# Fitting a minibinder to a NUDIX domain-containing protein

The site on this bacterial NUDIX domain-containing protein posed a problem of mixed chemistry. Flexible lysines and arginines lay among acidic and hydrophobic side chains, and any charge a binder buried there would need a partner to replace lost water.

Target sequence: MIYLYLVVSMISIVQSAGGIVYYLGTDGEPKYLLIKRHALSGKIEWVAPKGKIQKGEKIEDAALREVSEECGIPLKYLKLRQKVGMTSLRSSETKKGHLDKDVTYFLMKYEGDPSQIHVTDGEGYIGIYKWADIQQVLGLLYYEDIRELIRKSYLMIKEERKNRSIQQDFLKKLG

Starting minibinder, 79 residues: QVMTEEELAEEIIEDFERGELTEAELVMELLLAASDEPFDLEEAEKLDAEDPEDRARIVAFVLRTGIRRAREFLRRLAQ

A model of the two together, with the target as the first chain:
């Protein structure tokens, strides 16, 4: 057991961060930002924005930066809410070593104009985005792990709205 | 003991430059090192870096990951 833990601690882990980005529609429901790209298989897929954490960068800052860069969103319009969770990829062993890769996703409220998204075009990205409601986003994402994070995020959004309403009612009573 | 993706990519590229890897092996090794998103490992293992279509997919995937050394090197190889 201790020997196994020492062996596992020697495995390199690559850390990435991304955003589950939403705005609230006029119906009070979240619309989620997805971007379009070519999958490794050659198929077209919809994904949430994400990318690698840079040296010395806090993971929250990496998530915000990657969303900002990939979607053309000024940082001032991205309000980081809370960590939603993580997805993992376990790579085949290379000739030079073994890498495990994790992506941590943060819930982010977009407070800008939904029509002002400028997605990267090139290197497998197609320059296309969509704001998807909960039913659409769960149908468009290929992988179950990210779909589970979307479901979790939906509950988080509803809980945050409930708590804000209670807090504002309380503050009004104090007057 | 923790190696960065850039350091791993540099070692893979050095192996290629020393003649220890074919170009197809280089591209496949960079795919394995560069991948930072979920994908089916069985599907990845079916890809043949000698096949131009599979090669183009692998290269595009590597270019998306932001490993700067690998991106610059692969672009120069395409010239």
């Amino acid at each position: 057991m201790i020997y196994l833990y020492l062996v596992v601690s020697m495995i390199s882990i690559v850390q990435s961060a991304g955003g589950i980005v939403y705005y609230l529609g006029t119906d009070g429901e979240p619309k989620y930002l997805l971007i379009k790209r070519h999958a490794l298989s050659g198929k077209i897929e919809w994904v949430a924005p994400k990318g690698k954490i840079q040296k010395g960068e806090k993971i929250e800052d990496a998530a915000l930066r990657e969303v900002s860069e990939e979607c053309g969103i000024p940082l001032k319009y991205l309000k980081l809410r809370q960590k939603v969770g993580m997805t993992s990829l376990r790579s085949s062993e290379t000739k030079k070593g073994h890498l495990d890769k994790d992506v941590t996703y943060f819930l982010m409220k977009y407070e800008g104009d939904p029509s002002q998204i400028h997605v990267t075009d090139g290197e497998g990205y197609i320059g296309i985005y969509k704001w998807a409601d909960i039913q659409q986003v769960l149908g468009l994402l290929y992988y179950e792990d990210i779909r589970e994070l979307i479901r979790k995020s939906y509950l988080m959004i509803k809980e945050e709205r409930k708590n804000r309403s209670i807090q504002q009612d309380f503050l009004k009573k104090l007057g | 003991q923790v190696m960065t993706e850039e350091e791993l990519a540099e070692e893979i590229i050095e192996d290629f430059e020393r003649g220890e890897l074919t170009e197809a092996e280089l591209v496949m090794e960079l795919l394995l090192a560069a991948s930072d998103e979920p994908f089916d490992l069985e599907e990845a293992e079916k890809l043949d870096a000698e096949d131009p279509e599979d090669r183009a997919r692998i290269v595009a995937f590597v270019l998306r990951t932001g490993i700067r050394r690998a991106r610059e090197f692969l672009r120069r190889l395409a010239q």

All structures and binding effects here, however plausible, were computed and not measured.

## Mutant 1

Leucine 21 went to aspartate, alanine 34 to glutamine and glutamate 37 to methionine. On the target, Leu21 had touched Lys95, Ala34 had grazed Lys101, and Glu37 had paired with Arg37 and Lys50.

The binder bearing these changes was predicted to stick far worse than the starting design, which remained the current lead. No reliable pose emerged, perhaps because methionine could not replace the salt bridges.

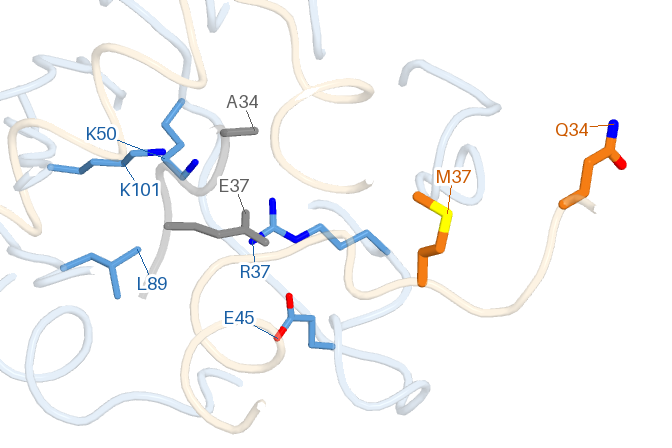
Glutamate 37 to methionine and alanine 34 to glutamine, overlaid on the earlier pose near target Arg37, Lys50 and Lys101 (old side chains gray, new orange, target blue). Dashes in these pictures mark polar contacts in a single prediction; the text goes by what most predictions agree on, which may be fewer bonds.

## Mutant 2

Valine 2 went to proline, glutamate 29 to alanine and serine 35 to isoleucine. Glu29 had contacted target Thr94 and Lys95, and the Ser35 backbone had bonded to Lys101.

Under these changes, predicted binding was far worse. The binder could not be placed reliably, leaving the cause unclear.

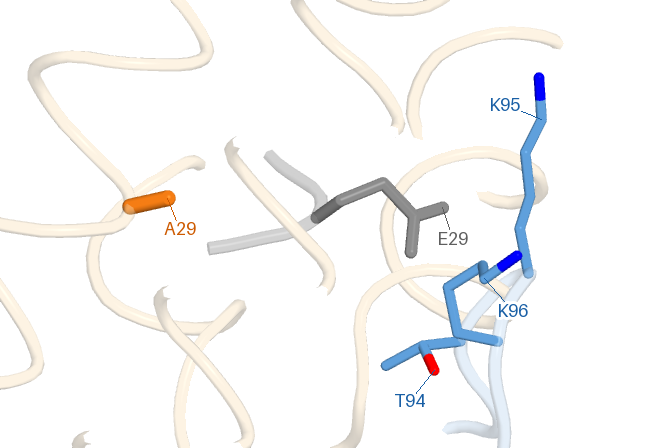
Glutamate 29 to alanine, overlaid on the earlier pose near target Thr94 and Lys95.

## Mutant 3

Glutamine 1 went to glutamate, glutamate 43 to histidine and arginine 57 to glutamine. Gln1 had grazed target Ser12, Arg57 had brushed Leu40 and Ser41, and Glu43 had lacked a steady partner.

With these in place, the binder outperformed the current lead in prediction and replaced it. Glu1 formed backbone hydrogen bonds with target Ile11 and Ile13, His43 rested against Leu40 and Ser41, and Gln57 bonded to the Leu40 backbone. Anchoring either patch may have helped.

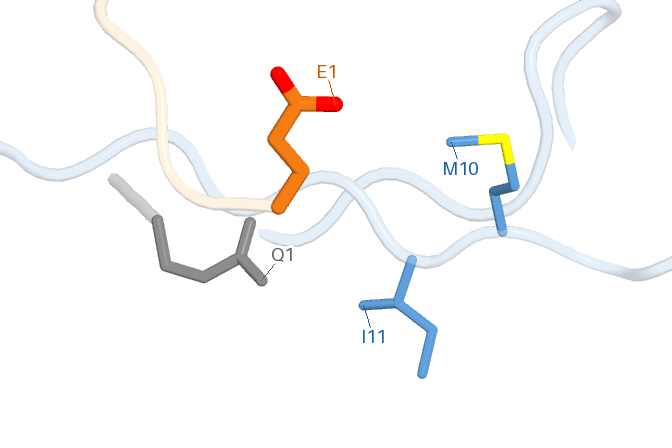
Glutamine 1 to glutamate near target Met10 and Ile11, with the old binder overlaid on the new pose.

## Mutant 4

Glutamate 29 went to aspartate, leucine 31 to phenylalanine and phenylalanine 39 to tryptophan. On the target, Glu29 had met Thr94 and Lys95, Leu31 had met Leu40, and Phe39 had met Tyr142 and Tyr143.

The target was predicted to find this mutant a far looser partner. No dependable pose formed, possibly because the larger rings crowded the interface.

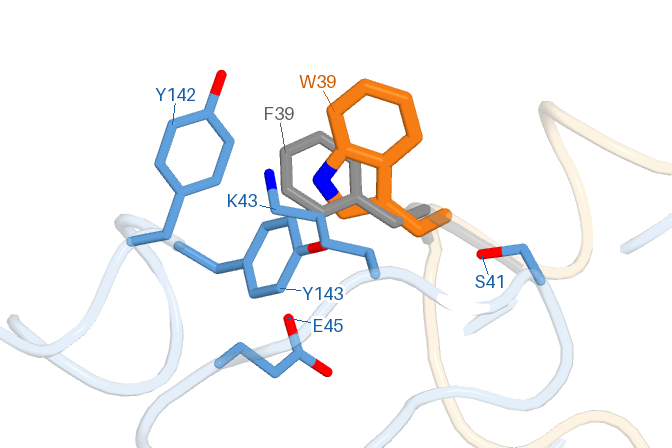
Phenylalanine 39 to tryptophan near target Tyr142 and Tyr143.

## Mutant 5

Serine 35 went to valine, glutamate 37 to aspartate and phenylalanine 39 to glutamate. They had contacted target Lys101, Lys50, and the Tyr142 and Tyr143 pair, respectively.

The resulting binder was predicted to stick better and became the current lead. Val35 kept the backbone bond to target Lys101, Asp37 paired with both Arg37 and Lys50, and Glu39 paired with Lys43 while hydrogen-bonding to Tyr143. The added salt bridges plausibly outweighed repulsion from target Glu45.

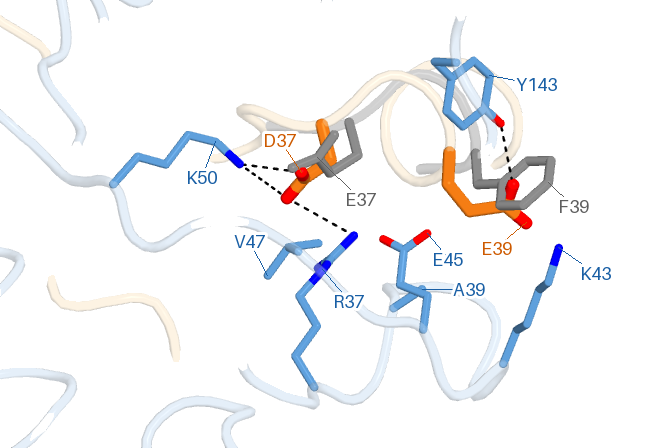
Phenylalanine 39 to glutamate and glutamate 37 to aspartate near target Arg37, Lys43 and Lys50.

## Mutant 6

Glutamate 7 went to arginine, aspartate 36 to glutamate and phenylalanine 61 to serine. Glu7 had grazed target Lys55, Asp36 had paired with Lys50, and Phe61 had covered Leu40.

Under these changes, computed binding was much worse. No trustworthy pose remained, so a misplaced carboxylate or lost hydrophobic cover could only be suspected.

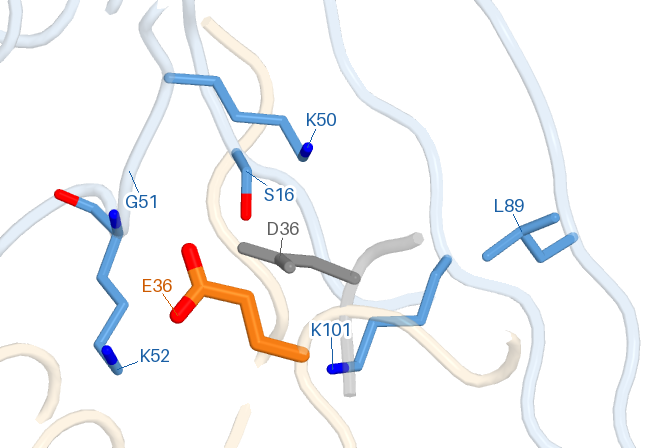
Aspartate 36 to glutamate, overlaid on the earlier pose near target Lys50 and Lys52.

## Mutant 7

Proline 38 went to valine, aspartate 40 to methionine and arginine 64 to glutamate. Pro38 had touched target Leu89 and Tyr143, Asp40 had paired with Arg37, and Arg64 had bonded to the His38 and Ala39 backbones.

With these in place, the modelled binder fell far below the current lead. Val38 preserved the packing, but the salt bridge and backbone bonds vanished, a likely source of the loss.

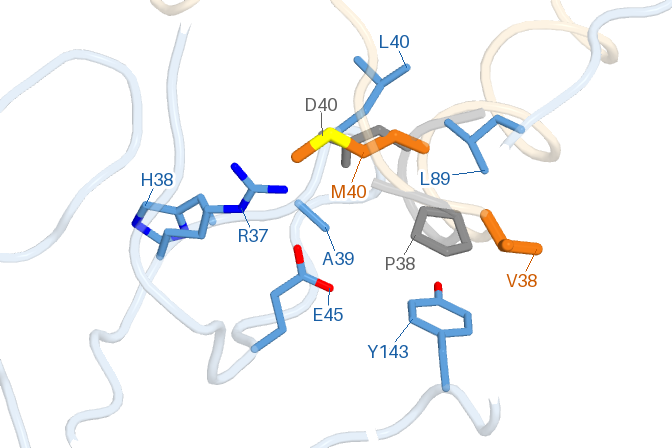
Aspartate 40 to methionine and proline 38 to valine near target Arg37, Leu40 and Tyr143.

## Mutant 8

Glutamate 1 went to methionine, and glutamate 29 and leucine 32 to alanine. Glu1 had bonded to target Ile11 and Ile13, Glu29 had engaged Thr94 and Lys96, and Leu32 had made only glancing contacts.

The target was expected to find this a much looser partner. Met1 retained the backbone bonds, whereas Ala29 lost steady contact, making it the likelier liability.

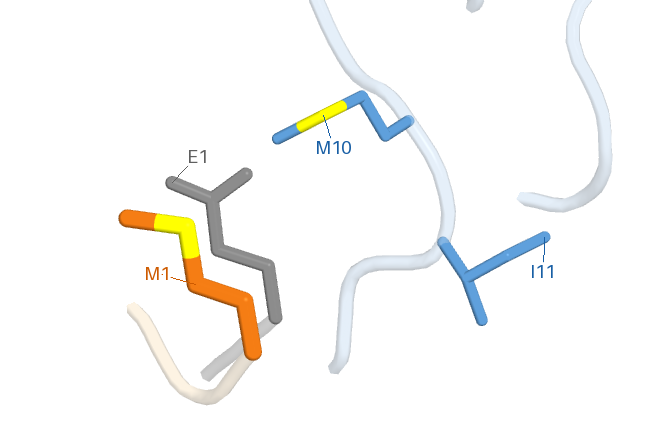
Glutamate 1 to methionine near target Met10 and Ile11.

## Mutant 9

Glutamate 29 and leucine 31 went to lysine, and leucine 47 to methionine. Glu29 had engaged target Thr94 and Lys96, while Leu31 and, faintly, Leu47 had touched Leu40.

This binder was predicted to stick far worse than the current lead. Met47 settled against target Leu40, but neither lysine found a firm partner. Positive charge probably suited neither the lysine-rich loop nor the hydrophobic patch.

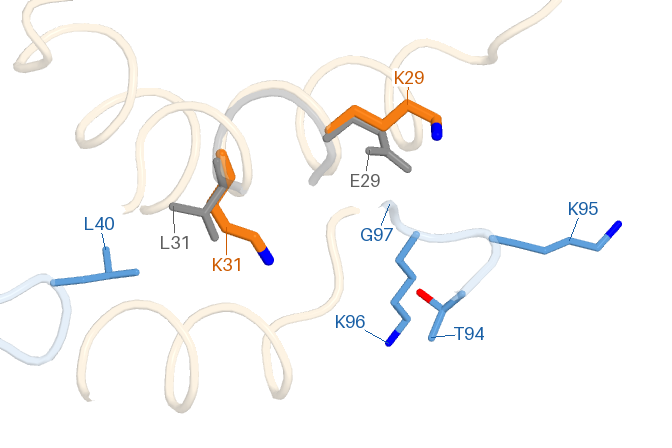
Glutamate 29 and leucine 31 to lysine near target Leu40, Thr94 and Lys96.

## Mutant 10

Leucine 32 went to isoleucine, alanine 34 to tyrosine and histidine 43 to valine. Leu32 and Ala34 had skimmed target Lys101, and His43 had rested on Leu40 and Ser41.

Under these changes, modelled binding was far worse. Ile32 reached target Thr94 and Val43 kept its packing, so local contacts did not explain the drop.

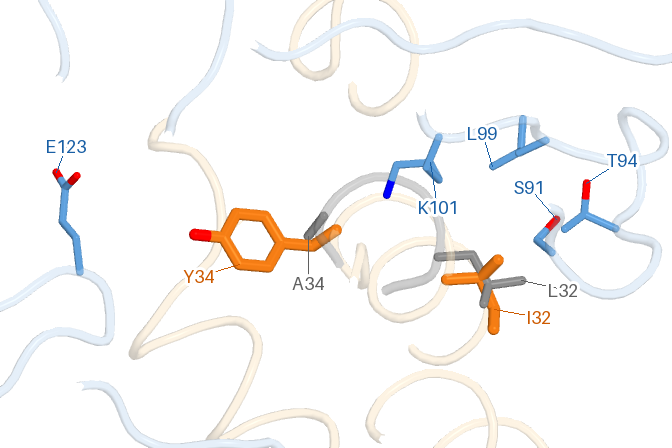
Leucine 32 to isoleucine and alanine 34 to tyrosine near target Thr94 and Lys101.

## Mutant 11

Alanine 9 went to valine, leucine 63 to glycine and isoleucine 67 to asparagine. Only Ile67 had reached the target, brushing Lys52.

With these in place, the binder was predicted to outperform the current lead and succeeded it. None of the new residues made steady contact, but the binder's Ala33 and Ala34 backbones gained bonds to target Lys52. The benefit may have come indirectly, through a shift in seating.

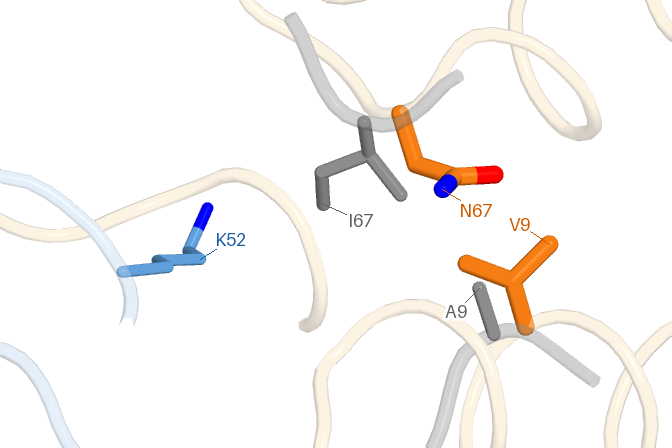
Isoleucine 67 to asparagine and alanine 9 to valine, with target Lys52.

## Mutant 12

Aspartate 40 went to tyrosine, glutamate 42 to aspartate and phenylalanine 61 to leucine. Their target partners had included Arg37, Tyr143 and Leu40, respectively.

The target was predicted to hold this mutant far more loosely. Tyr40 lay against target Leu40 and Ser41 without a salt bridge, Asp42 lost Tyr143, and Leu61 scarcely reached Leu40. Lost charge and shorter reach probably both mattered.

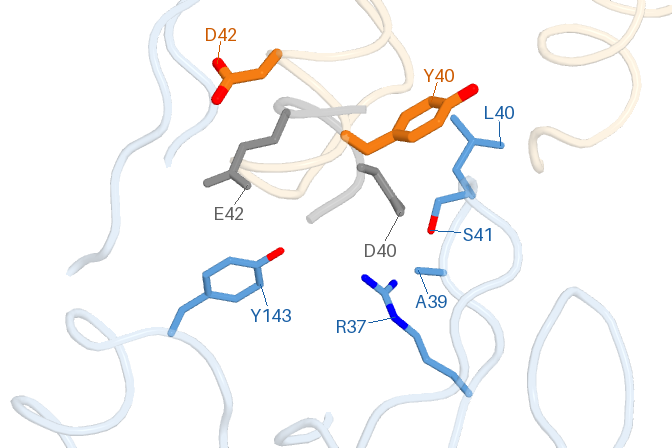
Aspartate 40 to tyrosine and glutamate 42 to aspartate near target Arg37 and Tyr143.

## Mutant 13

Alanine 34, histidine 43 and threonine 65 each went to tyrosine. Ala34 had bonded to target Lys52, His43 had touched Leu40 and Ser41, and Thr65 had grazed Glu123 and Gly124.

The binder bearing these tyrosines was predicted to stick worse than the current lead. Tyr65 added hydrogen bonds to target Arg37, His38 and Gly124, but binder Glu5 lost its Lys52 salt bridge. The added bulk may have disturbed existing contacts.

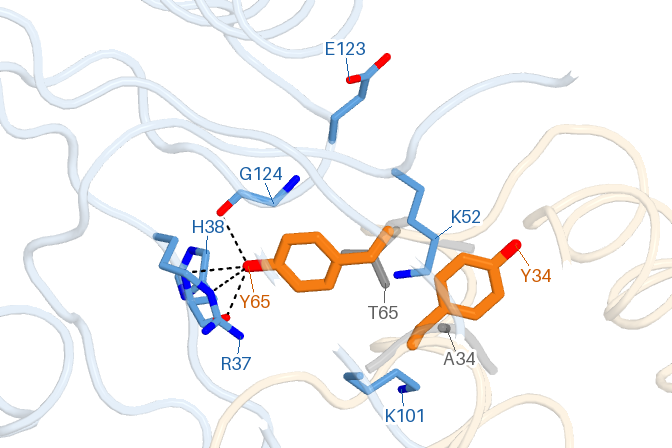
Threonine 65 and alanine 34 to tyrosine near target Arg37, Lys52 and Gly124.

## Mutant 14

Glutamate 29 went to glutamine, leucine 31 to methionine and arginine 64 to leucine. Glu29 and Arg64 had hydrogen-bonded to target Thr94 and Ala39, respectively, and Leu31 had covered Leu40.

Under these changes, predicted binding was worse. Met31 kept its packing, but Gln29 and Leu64 lacked those hydrogen bonds, which plausibly explained the decline.

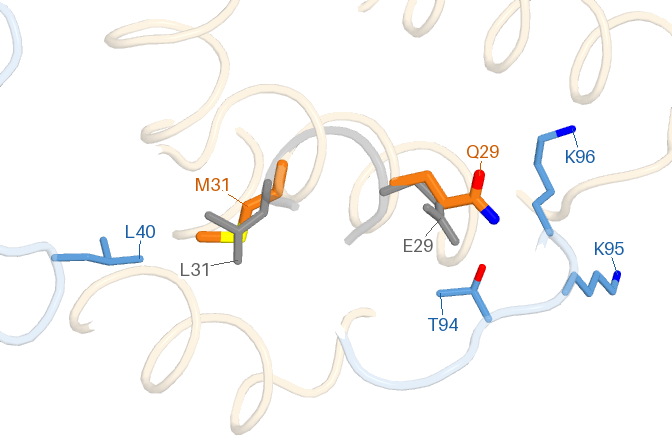
Glutamate 29 to glutamine and leucine 31 to methionine near target Leu40 and Thr94.

## Mutant 15

Methionine 3 went to leucine, aspartate 37 to asparagine and glutamate 45 to serine. Met3 had bonded to target Ile13, Asp37 had paired with Arg37 and Lys50, and binder Glu45 had bonded to target Ser92.

With these in place, the binder greatly underperformed the current lead in prediction. Leu3 kept its backbone bond, Asn37 turned to target Tyr143, and Ser45 disengaged. The neutral amide was probably a poor substitute for the charge.

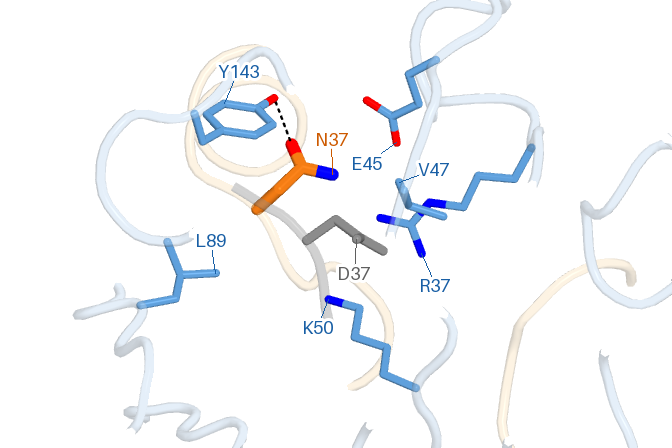
Aspartate 37 to asparagine near target Arg37, Lys50 and Tyr143.

## Mutant 16

Glutamate 11 went to isoleucine, leucine 31 to proline and threonine 65 to tyrosine. Glu11 had paired with target Lys96, Leu31 had covered Leu40, and Thr65 had skimmed Glu123 and Gly124.

The target was expected to find this a looser partner. Tyr65 again made hydrogen bonds, but Ile11 and Pro31 lost contact, and proline may have strained its helix.

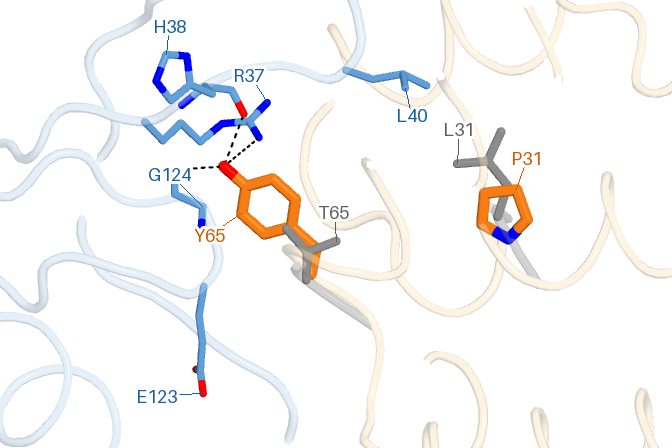
Threonine 65 to tyrosine and leucine 31 to proline near target Arg37, Leu40 and Gly124.

## Mutant 17

Valine 2 went to glutamate, glutamate 5 to aspartate and aspartate 15 to arginine. Val2 had touched target Ile13 and Gln15, Glu5 had paired with Lys52, and Asp15 with Lys96.

This binder was predicted to stick worse than the current lead. Glu2 bonded to target Gln15 and Asp5 kept Lys52, but Lys96 lost its salt bridges to binder positions 11 and 15, suggesting that the charge reversal hurt.

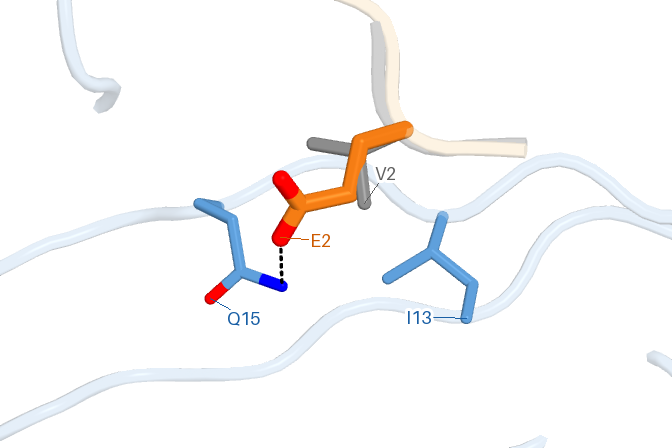
Valine 2 to glutamate near target Ile13 and Gln15.

## Mutant 18

Aspartate 36 went to tyrosine, glutamate 39 to histidine and leucine 41 to threonine. Asp36 had paired with target Lys50, Glu39 with Lys43, and Leu41 had leaned on Leu89 and Ser91.

Under these changes, computed binding was far worse. No reliable pose survived, plausibly because central salt bridges were removed together.

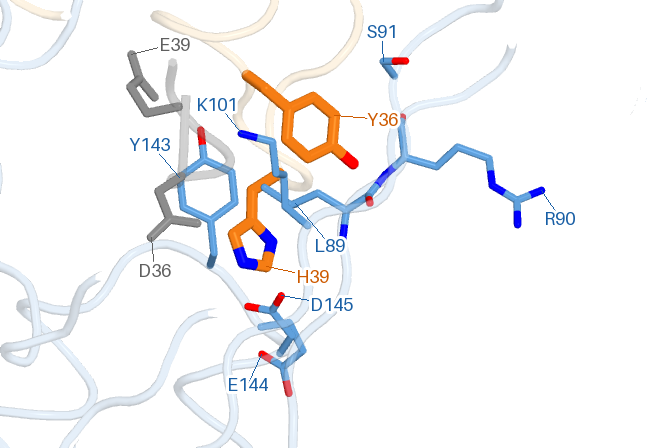
Aspartate 36 to tyrosine and glutamate 39 to histidine, overlaid on the earlier pose near target Leu89, Lys101 and Tyr143.

## What this target wants

Mutant 11, which also carried the changes of mutants 3 and 5, was the best design. It was predicted to bind far better than the start, with a confidently modelled interface.

Final sequence: EVMTEEELVEEIIEDFERGELTEAELVMELLLAAVDDPEDLEHAEKLDAEDPEDRAQIVAFVGRTGNRRAREFLRRLAQ

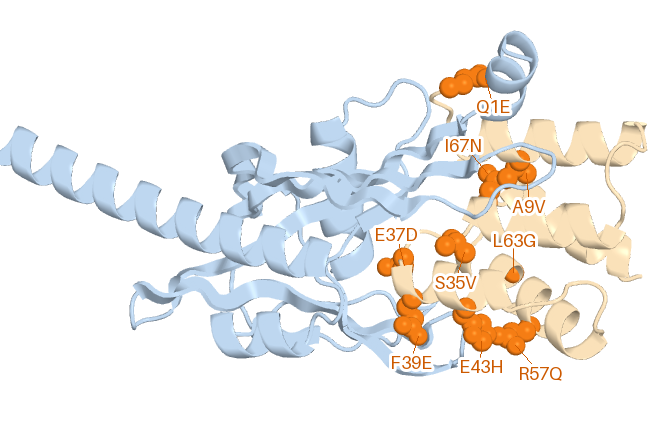
The final complex, with the target pale blue, the binder pale orange and side chains differing from the start as orange spheres.

Because changes always came together, preferences at single positions remained inferences. The predictions favored an acidic binder core, with Asp36, Asp37, Glu39 and Asp40 facing target Arg37, Lys43 and Lys50. They also favored binder Glu11, Asp15 and Glu29 along the target's Thr94 to Lys96 loop, and glutamates at 42 and 45 long enough to reach target Tyr143 and Ser92.

Around these charges, the preferred designs kept hydrophobic Leu31 and Phe61 against target Leu40. They also retained backbone bonds from the binder's amino terminus to target Ile11 and Ile13, and from positions 32 to 35 to target Lys52 and Lys101.

The predictions disfavored mutants that neutralized or reversed the interface acids, enlarged Ala34 or Asp36, or replaced Glu29 or Leu31, even conservatively. New contacts, such as those of binder Tyr65, did not guarantee better predicted binding when established ones were lost.